# Nanobody edits against Arabidopsis methionine sulfoxide reductase B1

The target was the chloroplastic peptide methionine sulfoxide reductase B1 of Arabidopsis thaliana.

Target sequence: EAEKNEFASLSENEWKKRLTPEQYYITRQKGTERAFTGEYWNSKTPGVYNCVCCDTPLFDSSTKFDSGTGWPSYYQPIGNNVKTKLDLSIIFMPRQEVVCAVCNAHLGHVFDDGPRPTGKRYCLNSAALKLNALEKTRD

Starting nanobody (VHH), numbered sequentially along the chain: QLQLVESGGGLVQAGGSMRLSCAASGTFTIVYMGWHRQAPGKQRELVAKIVRGRASYDDSVKGRFTISRDNTKNTVYLQMNSLKVEDTAVYYCAAVDETSGGARYWGQGTQVTVSS

A model of the two together, with the target as the first chain:
């Protein structure tokens, strides 16, 4: 209960202090970064992508794939750590918004044109994510 | 809204060639253009795409199909050579603009039928 209330009780001013202006715009104001401008659209670094707002693990790099769209794309989230909401902001083009299940940060959208096994394409903003890179092991 | 108009489909003999065209209307910056196809009873599959000038192809069409883009006309082409009966499908043009958050816009499709 306290963990849920920790993020639910933060004011918009508190989020602005925690986040860069771009991170705030994307995650708290439902912005979208321009294609091919984010940090992760072409990253192949192994690791876990966490919510930039609350550090919840959201996507494993093993589910990341090249969608050709200029945004980082994943076919499966970690557990139930994201939620979807119907987004009607574009007339005649309903979309499924993807948010962090813990802090409701806007992450991007999910589409049904993704690869196996899920058929899903979670098309996200790099500015909503923080990659915790997997430490390389030496043999 | 971005609109895509395909042309060039039809009936063709196995071993033959066909060229598809897709014109994108509007003033949007398009970051992805590609061709997908859907055979009866199958899922729509990527055939070829061109992203920032780089072409890529499904393995089943490499060496036979060529995608190209005329940036002055916002038009993408699919040249299909050495056609096979299994290339029979409805071919859809797809595009993504830089403002759509990754949503794909689709044309209405054009039928390609390859006869033996």
């Amino acid at each position: 209960e306290a963990e849920k209330n920790e993020f639910a009780s933060l004011s918009e001013n508190e989020w602005k202090k925690r986040l860069t202006p771009e991170q705030y715009y994307i995650t708290r104001q439902k912005g979208t970064e321009r294609a091919f401008t984010g940090e992760y659209w072409n990253s192949k670094t192994p690791g876990v992508y966490n919510c930039v707002c609350c550090d919840t693990p959201l996507f494993d790099s093993s589910t990341k794939f090249d969608s050709g769209t200029g945004w980082p794309s994943y076919y499966q989230p970690i557990g139930n750590n994201v939620k979807t909401k119907l987004d009607l902001s574009i007339i005649f083009m309903p979309r499924q918004e993807v948010v962090c299940a813990v802090c409701n940060a806007h992450l991007g959208h999910v589409f049904d044109d993704g690869p196996r096994p899920t058929g899903k394409r979670y098309c996200l903003n790099s500015a909503a994510l923080k990659l915790n890179a997997l430490e390389k092991t030496r043999d | 809204q971005l609109q895509l108009v395909e042309s060039g489909g039809g009936l063709v003999q196995a071993g033959g060639s066909m060229r598809l065209s897709c014109a994108a209307s509007g003033t949007f910056t398009i970051v992805y253009m590609g061709w997908h196809r859907q055979a009866p009873g199958k899922q729509r599959e990527l055939v070829a795409k061109i992203v920032r000038g780089r072409a890529s192809y499904d393995d089943s069409v490499k060496g036979r199909f060529t995608i190209s883009r005329d940036n002055t006309k916002n038009t993408v082409y699919l040249q299909m050579n050495s056609l096979k009966v299994e290339d029979t499908a409805v071919y859809y043009c797809a595009a993504v603009d830089e403002t759509s958050g990754g949503a794909r816009y689709w044309g209405q499709g054009t039928q390609v039928t390859v006869s033996s």

All structures and binding effects described here were computed rather than measured.

## Arg52→Gln

Arg52→Gln, in the binder's CDR2, was predicted to be neutral, so the starting design remained the template (the best design so far). Glutamine lay against target Phe36 as arginine had, suggesting that this contact did not need a positive charge. Elsewhere, binder Glu98 gained a salt bridge with target Arg34, and binder Arg104 lost its hydrogen bond to the backbone of target Ser67.

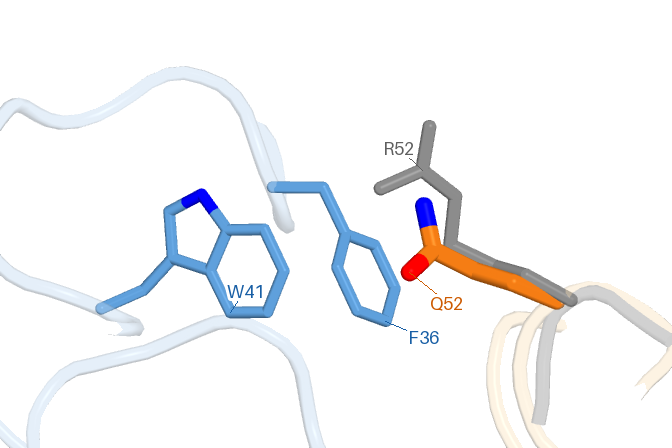
Arg52→Gln, with the old side chain in gray, the new one in orange, and target Phe36 and Trp41 in blue. Dashes in these pictures mark polar contacts in a single prediction; the discussion ignores those that don't recur across predictions.

## Arg52→Gln, Ser56→Asp and Ala103→Leu

Combining Arg52→Gln and Ser56→Asp in CDR2 with Ala103→Leu in CDR3 was also predicted to be neutral, and the edits were not kept. Gln52 still met target Phe36, and Leu103 took over alanine's contact with target Phe111. Ser56 had made no stable contact, whereas Asp56 sat near the like charge of target Asp66, which also gained a salt bridge with binder Lys49. Binder Tyr105 lost its contact with target Met93. Gains and losses may have offset each other.

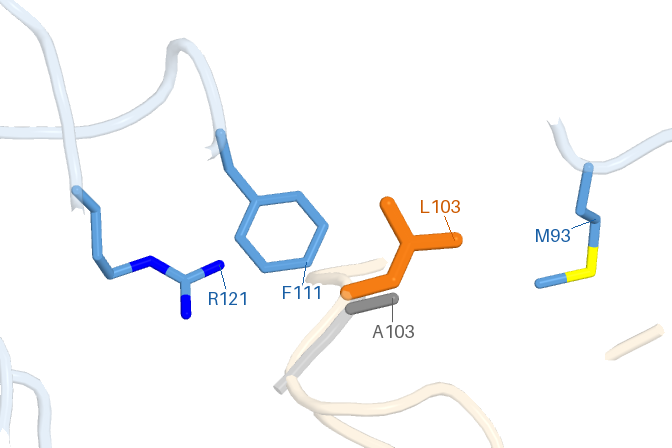
Ala103→Leu with target Met93, Phe111 and Arg121.

## Arg52→Val

The Arg52→Val edit was computed to be unfavorable and was dropped. The mutant could not be placed reliably on the target, so there were no new contacts to interpret. Valine may have been too short to replace arginine against target Phe36.

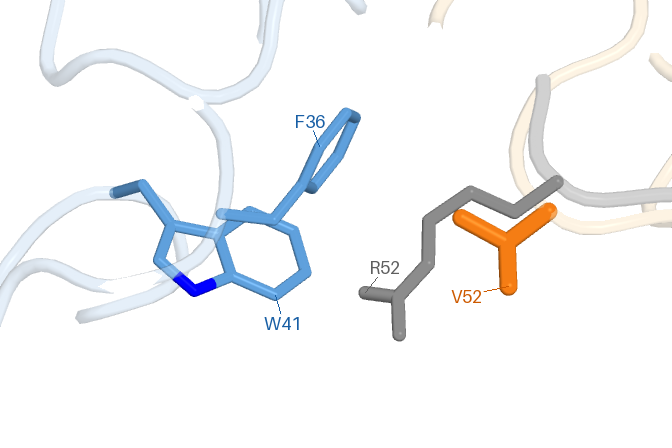
Arg52→Val beside target Phe36 and Trp41.

## Gly101→Leu

In CDR3, Gly101→Leu was predicted to be strongly deleterious, and the template was unchanged. Glycine had only grazed target Thr32, Trp71, Arg95, Phe111 and Cys123. No dependable model of the mutant complex emerged, but a bulky nonpolar side chain plausibly fitted poorly among so many neighbors.

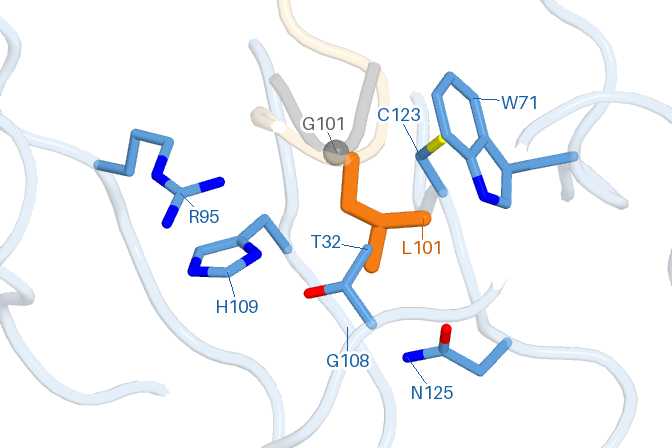
Gly101→Leu among target Thr32, Trp71, Arg95, His109 and Cys123.

## Ser100→Asp

The prediction for Ser100→Asp in CDR3 was neutral, so serine stayed. Aspartate preserved the backbone hydrogen bond to target Arg95, an interaction that does not use the binder's side chain, and added a contact with target Ile90. Other contacts shifted both ways: binder Val96 reached target Thr69, for example, while binder Val51 left target Phe36.

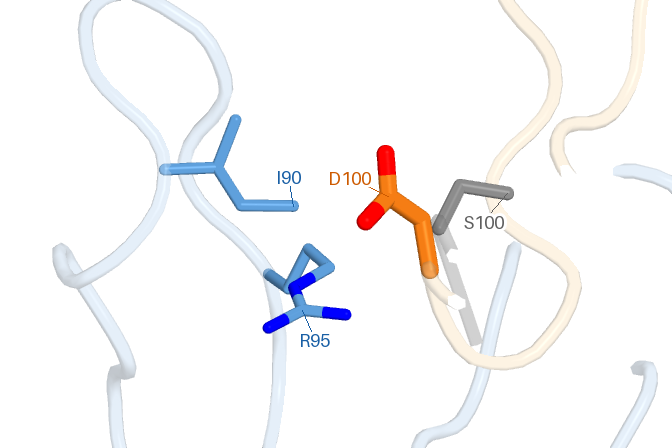
Ser100→Asp with target Ile90 and Arg95.

## Gly101→Pro, Ala103→Leu and Arg104→Tyr

Together, the CDR3 edits Gly101→Pro, Ala103→Leu and Arg104→Tyr were computed to be highly unfavorable and were discarded. In the template, Ala103 had touched target Phe111, and Arg104 had bonded to target Ser67 and Asp113. The mutant's position was too uncertain to show what replaced these contacts. Leu103 had been tolerated in an earlier combination, and proline restricts the backbone far more than glycine, making Pro101 a reasonable but unproven suspect.

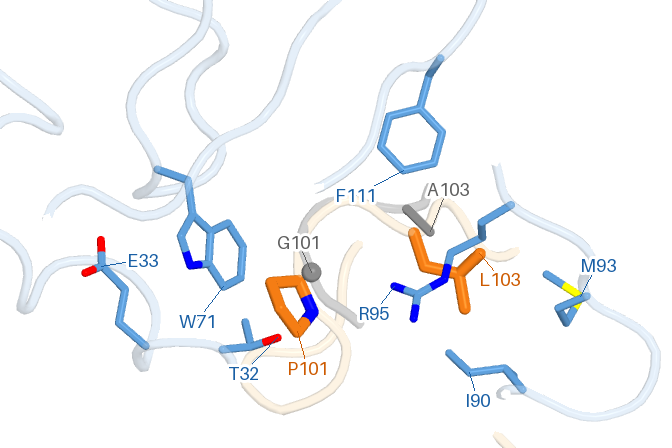
Gly101→Pro and Ala103→Leu with target Thr32, Trp71, Met93, Arg95 and Phe111.

## Arg52→Ile

Arg52→Ile was predicted to be neutral and was not adopted. Isoleucine maintained the contact with target Phe36. Binder Glu98 gained bonds to target Arg34 and Ala35, while binder Val31 lost target Ala35 and binder Arg104 lost its bond to target Ser67. With glutamine and isoleucine tolerated but the shorter valine disfavored, reach seemed to matter more than polarity at position 52.

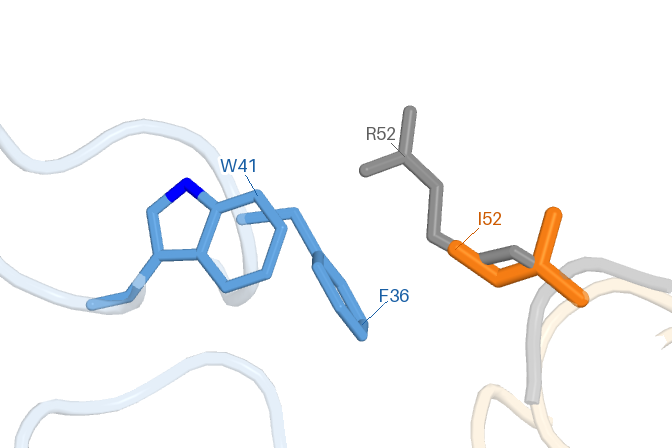
Arg52→Ile beside target Phe36 and Trp41.

## Arg104→Phe

The CDR3 edit Arg104→Phe was computed to be favorable, and this mutant became the template. Arginine had formed a hydrogen bond to the backbone of target Ser67 and a salt bridge with target Asp113, but it had also placed a positive charge beside target Arg121. Phenylalanine instead rested against target Thr69, Asp113 and Arg121. Binder Val96 also gained contacts with target Thr69 and Trp71, as did binder Glu98 with target Arg34. Relief of repulsion and better packing probably outweighed the lost polar bonds.

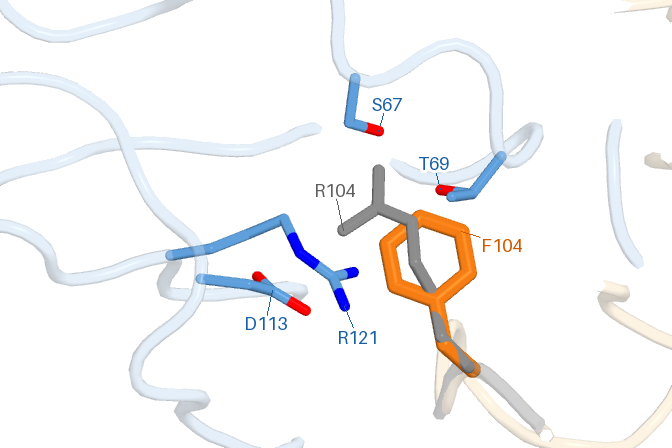
Arg104→Phe with target Ser67, Thr69, Asp113 and Arg121.

## Gly101→Asp

On the Phe104 template, Gly101→Asp was predicted to be neutral, and the template stayed as it was. Where glycine had made only glancing contacts, aspartate formed a salt bridge with target Arg95, hydrogen-bonded to target Thr32 and touched target His109. Losses nearby may have canceled these gains: binder Ser100 gave up its backbone bond to target Arg95, and binder Ala103 and Phe104 parted from target Met93 and Arg121, respectively.

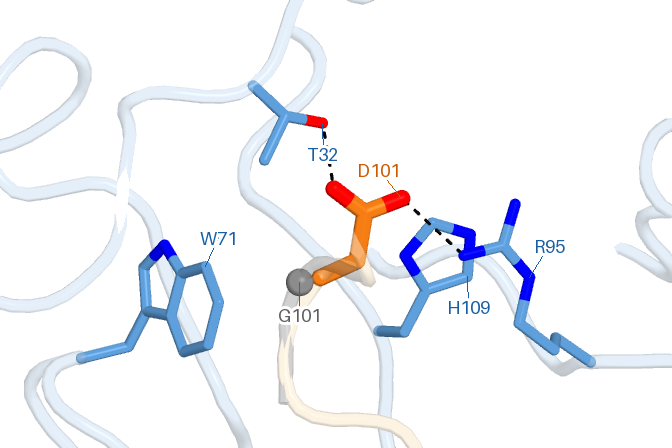
Gly101→Asp among target Thr32, Trp71, Arg95 and His109.

## Ser100→Thr, Gly101→Pro and Ala103→Pro

A strongly deleterious effect was predicted for Ser100→Thr, Gly101→Pro and Ala103→Pro together, and none was retained. The backbone hydrogen bond to target Arg95 moved from binder position 100 to Pro101, which also pressed against target Thr32 and Trp71. Pro103 kept alanine's contacts with target Met93 and Phe111. However, binder Glu98 lost its salt bridge and packing with target Arg34, and binder Val96 lost target Trp71. The prolines may have distorted CDR3, although the edits' separate effects were unresolved.

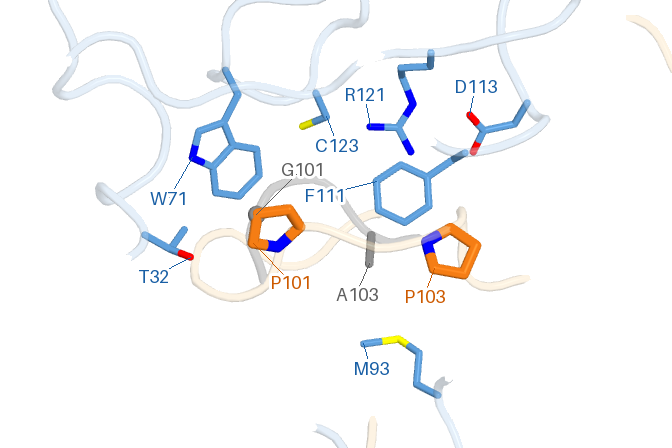
Gly101→Pro and Ala103→Pro with target Thr32, Trp71, Met93 and Phe111.

## Glu98→Arg, Gly101→Ser and Ala103→Trp

The CDR3 combination of Glu98→Arg, Gly101→Ser and Ala103→Trp was computed to be unfavorable and was set aside. Arg98 kept the backbone hydrogen bond with target Ala35, but the salt bridge with target Arg34 gave way to a pairing of positive charges. Ser101 gained a hydrogen bond to target His109. Trp103 contacted target Met93, Pro94 and Arg95, losing alanine's contact with target Phe111. The charge reversal was a likely cost, but it was not tested alone.

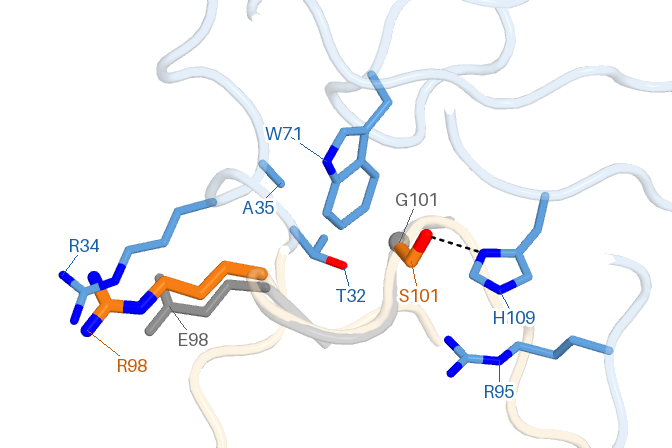
Glu98→Arg and Gly101→Ser with target Thr32, Arg34, Ala35 and His109.

## Arg52→Gly

Arg52→Gly was predicted to be strongly deleterious, so arginine stayed. Without a side chain, position 52 no longer reached target Phe36. CDR3 loosened too, with Val96 losing target Trp71 and Glu98 losing its backbone bond to target Ala35. New contacts between binder Gln43 and target Arg116 apparently did not compensate. Like the valine result, this suggested that position 52 needed a sufficiently long side chain.

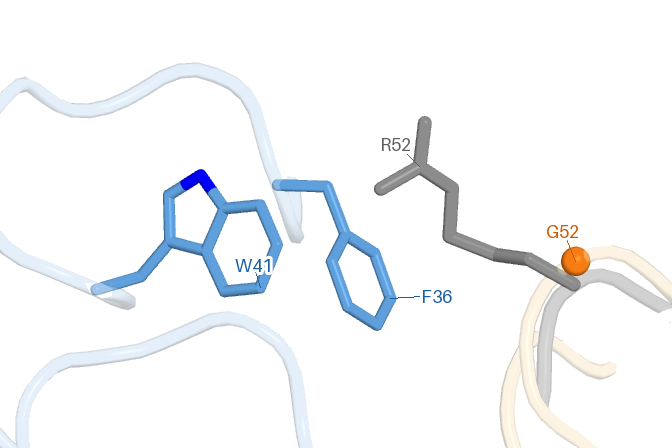
Arg52→Gly beside target Phe36 and Trp41.

## Thr99→Leu

Thr99→Leu in CDR3 was computed to be neutral and was not carried forward. Threonine had only brushed target Thr32, Arg34 and Trp71, whereas leucine settled against Arg34. That gain may have been balanced by binder Val96 losing target Thr69 and binder Ala103 losing target Met93.

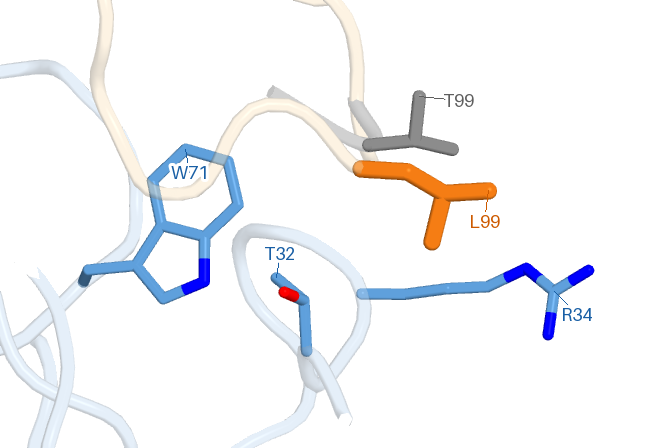
Thr99→Leu with target Thr32, Arg34 and Trp71.

## Asp97→Pro, Thr99→Val and Gly101→Asp

Made together in CDR3, Asp97→Pro, Thr99→Val and Gly101→Asp were predicted to be beneficial, and all three joined Phe104 in the template. Pro97, like the aspartate before it, made only marginal contact with target Trp71. Val99 leaned on target Arg34, and Asp101 contacted target His109 and formed a salt bridge with target Arg95. Binder Ser100 again lost its backbone bond to that arginine, and binder Ala103 lost target Met93.

Because Gly101→Asp alone had been neutral, the gain appeared to require at least one of the other edits. Proline might have steadied the loop while valine added packing, but no mutant separated these effects.

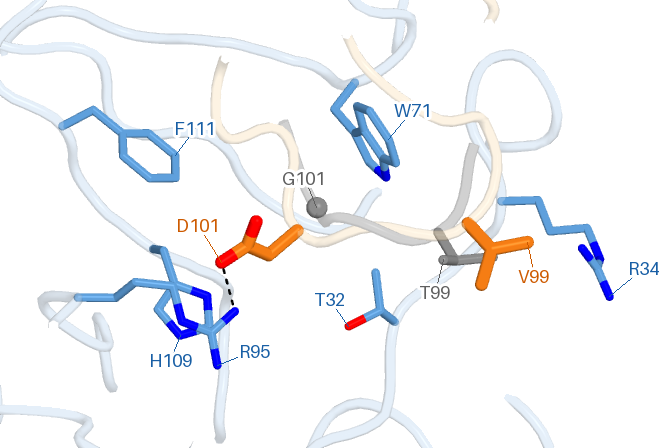
Gly101→Asp and Thr99→Val with target Thr32, Arg34, Trp71, Arg95 and His109.

## Val96→Leu

At the base of CDR3, Val96→Leu was computed to be unfavorable, and valine was retained. Leucine touched the same target residues, Thr69 and Trp71, but binder Val31 lost target Ala35 and binder Asp101 lost its packing against target Arg95. The larger side chain may have nudged the binder out of position.

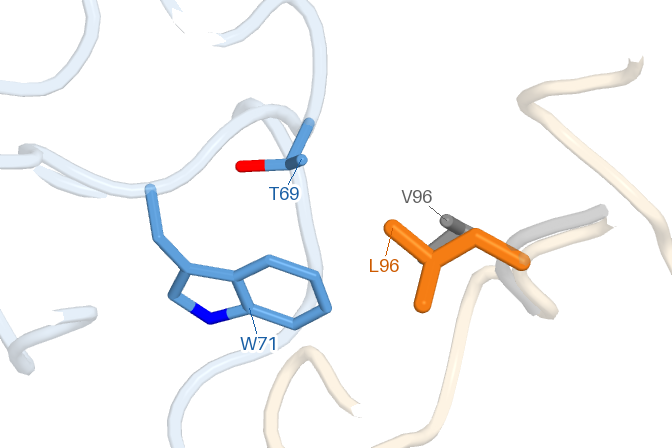
Val96→Leu beside target Thr69 and Trp71.

## Ser100→Gly

Ser100→Gly was predicted to be slightly beneficial and entered the template. Both residues merely skimmed target Thr32, Glu33 and Trp71, and binder Val96 lost its contact with that tryptophan. The contacts did not explain the small gain, though glycine's backbone freedom might have eased the loop's shape.

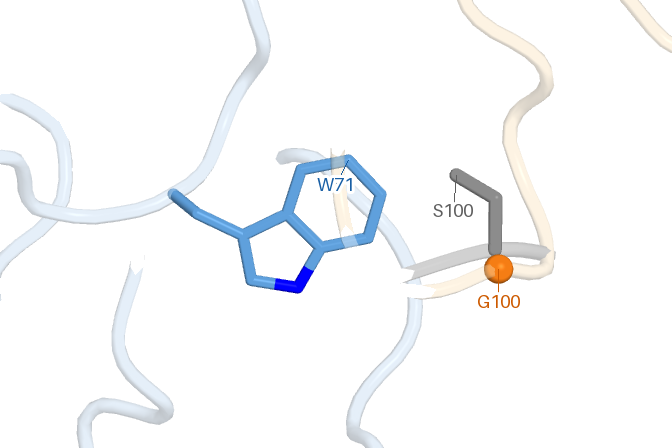
Ser100→Gly beside target Trp71.

## Val31→Ile, Asp101→Pro and Phe104→Arg

Val31→Ile in CDR1, combined with Asp101→Pro and Phe104→Arg in CDR3, was computed to be highly unfavorable and was rejected. Val31 had rested against target Ala35 and Phe36, but the mutant gave no trustworthy complex for comparison. The other edits removed the charge that paired with target Arg95 and restored the arginine that had sat near target Arg121. Any of the three could have contributed.

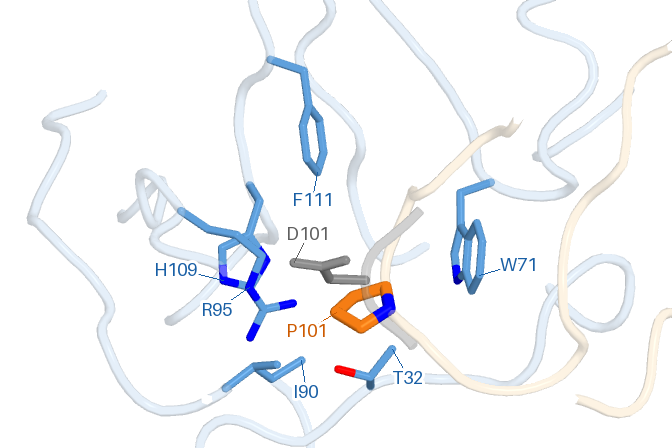
Asp101→Pro among target Thr32, Trp71, Arg95, His109 and Phe111.

## The final design and the target's preferences

The best design carried Asp97→Pro, Thr99→Val, Ser100→Gly, Gly101→Asp and Arg104→Phe, all in CDR3. It was computed to be far more favorable than the start, and its interface was modeled with confidence.

Final sequence: QLQLVESGGGLVQAGGSMRLSCAASGTFTIVYMGWHRQAPGKQRELVAKIVRGRASYDDSVKGRFTISRDNTKNTVYLQMNSLKVEDTAVYYCAAVPEVGDGAFYWGQGTQVTVSS

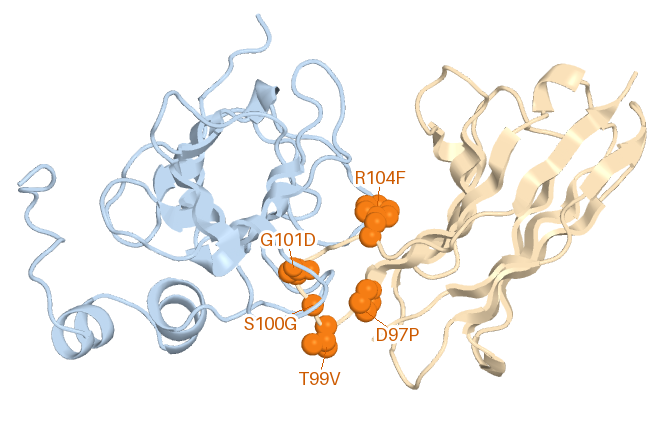
The whole final complex, with the target in pale blue, the binder in pale orange and the side chains that differ from the start as orange spheres.

The predictions favored a CDR3 that complemented the target's arginines. Acidic Glu98 and Asp101 paired with target Arg34 and Arg95, while the uncharged aromatic Phe104 lay against target Thr69 and Arg121. Compact residues filled in around them: Val96 met target Thr69, Val99 met target Arg34, Ala103 met target Phe111, and the backbone of Gly102 bonded to target Arg121. Binder Tyr105 covered target Met93. Pro97, Val99 and Asp101 were favored as a set, with a slight further preference for glycine at position 100.

Outside CDR3, binder Val31, Val51 and Arg52 gathered around target Phe36, and binder Tyr32 touched target Gly68. Position 52 appeared to need reach more than charge, accepting arginine, glutamine or isoleucine.

The predictions argued against valine or glycine at binder position 52 and leucine at 96 or 101, and they preferred phenylalanine to arginine at 104. Proline at 101 and a positive charge at 98 also looked best avoided, although that evidence came only from combined edits.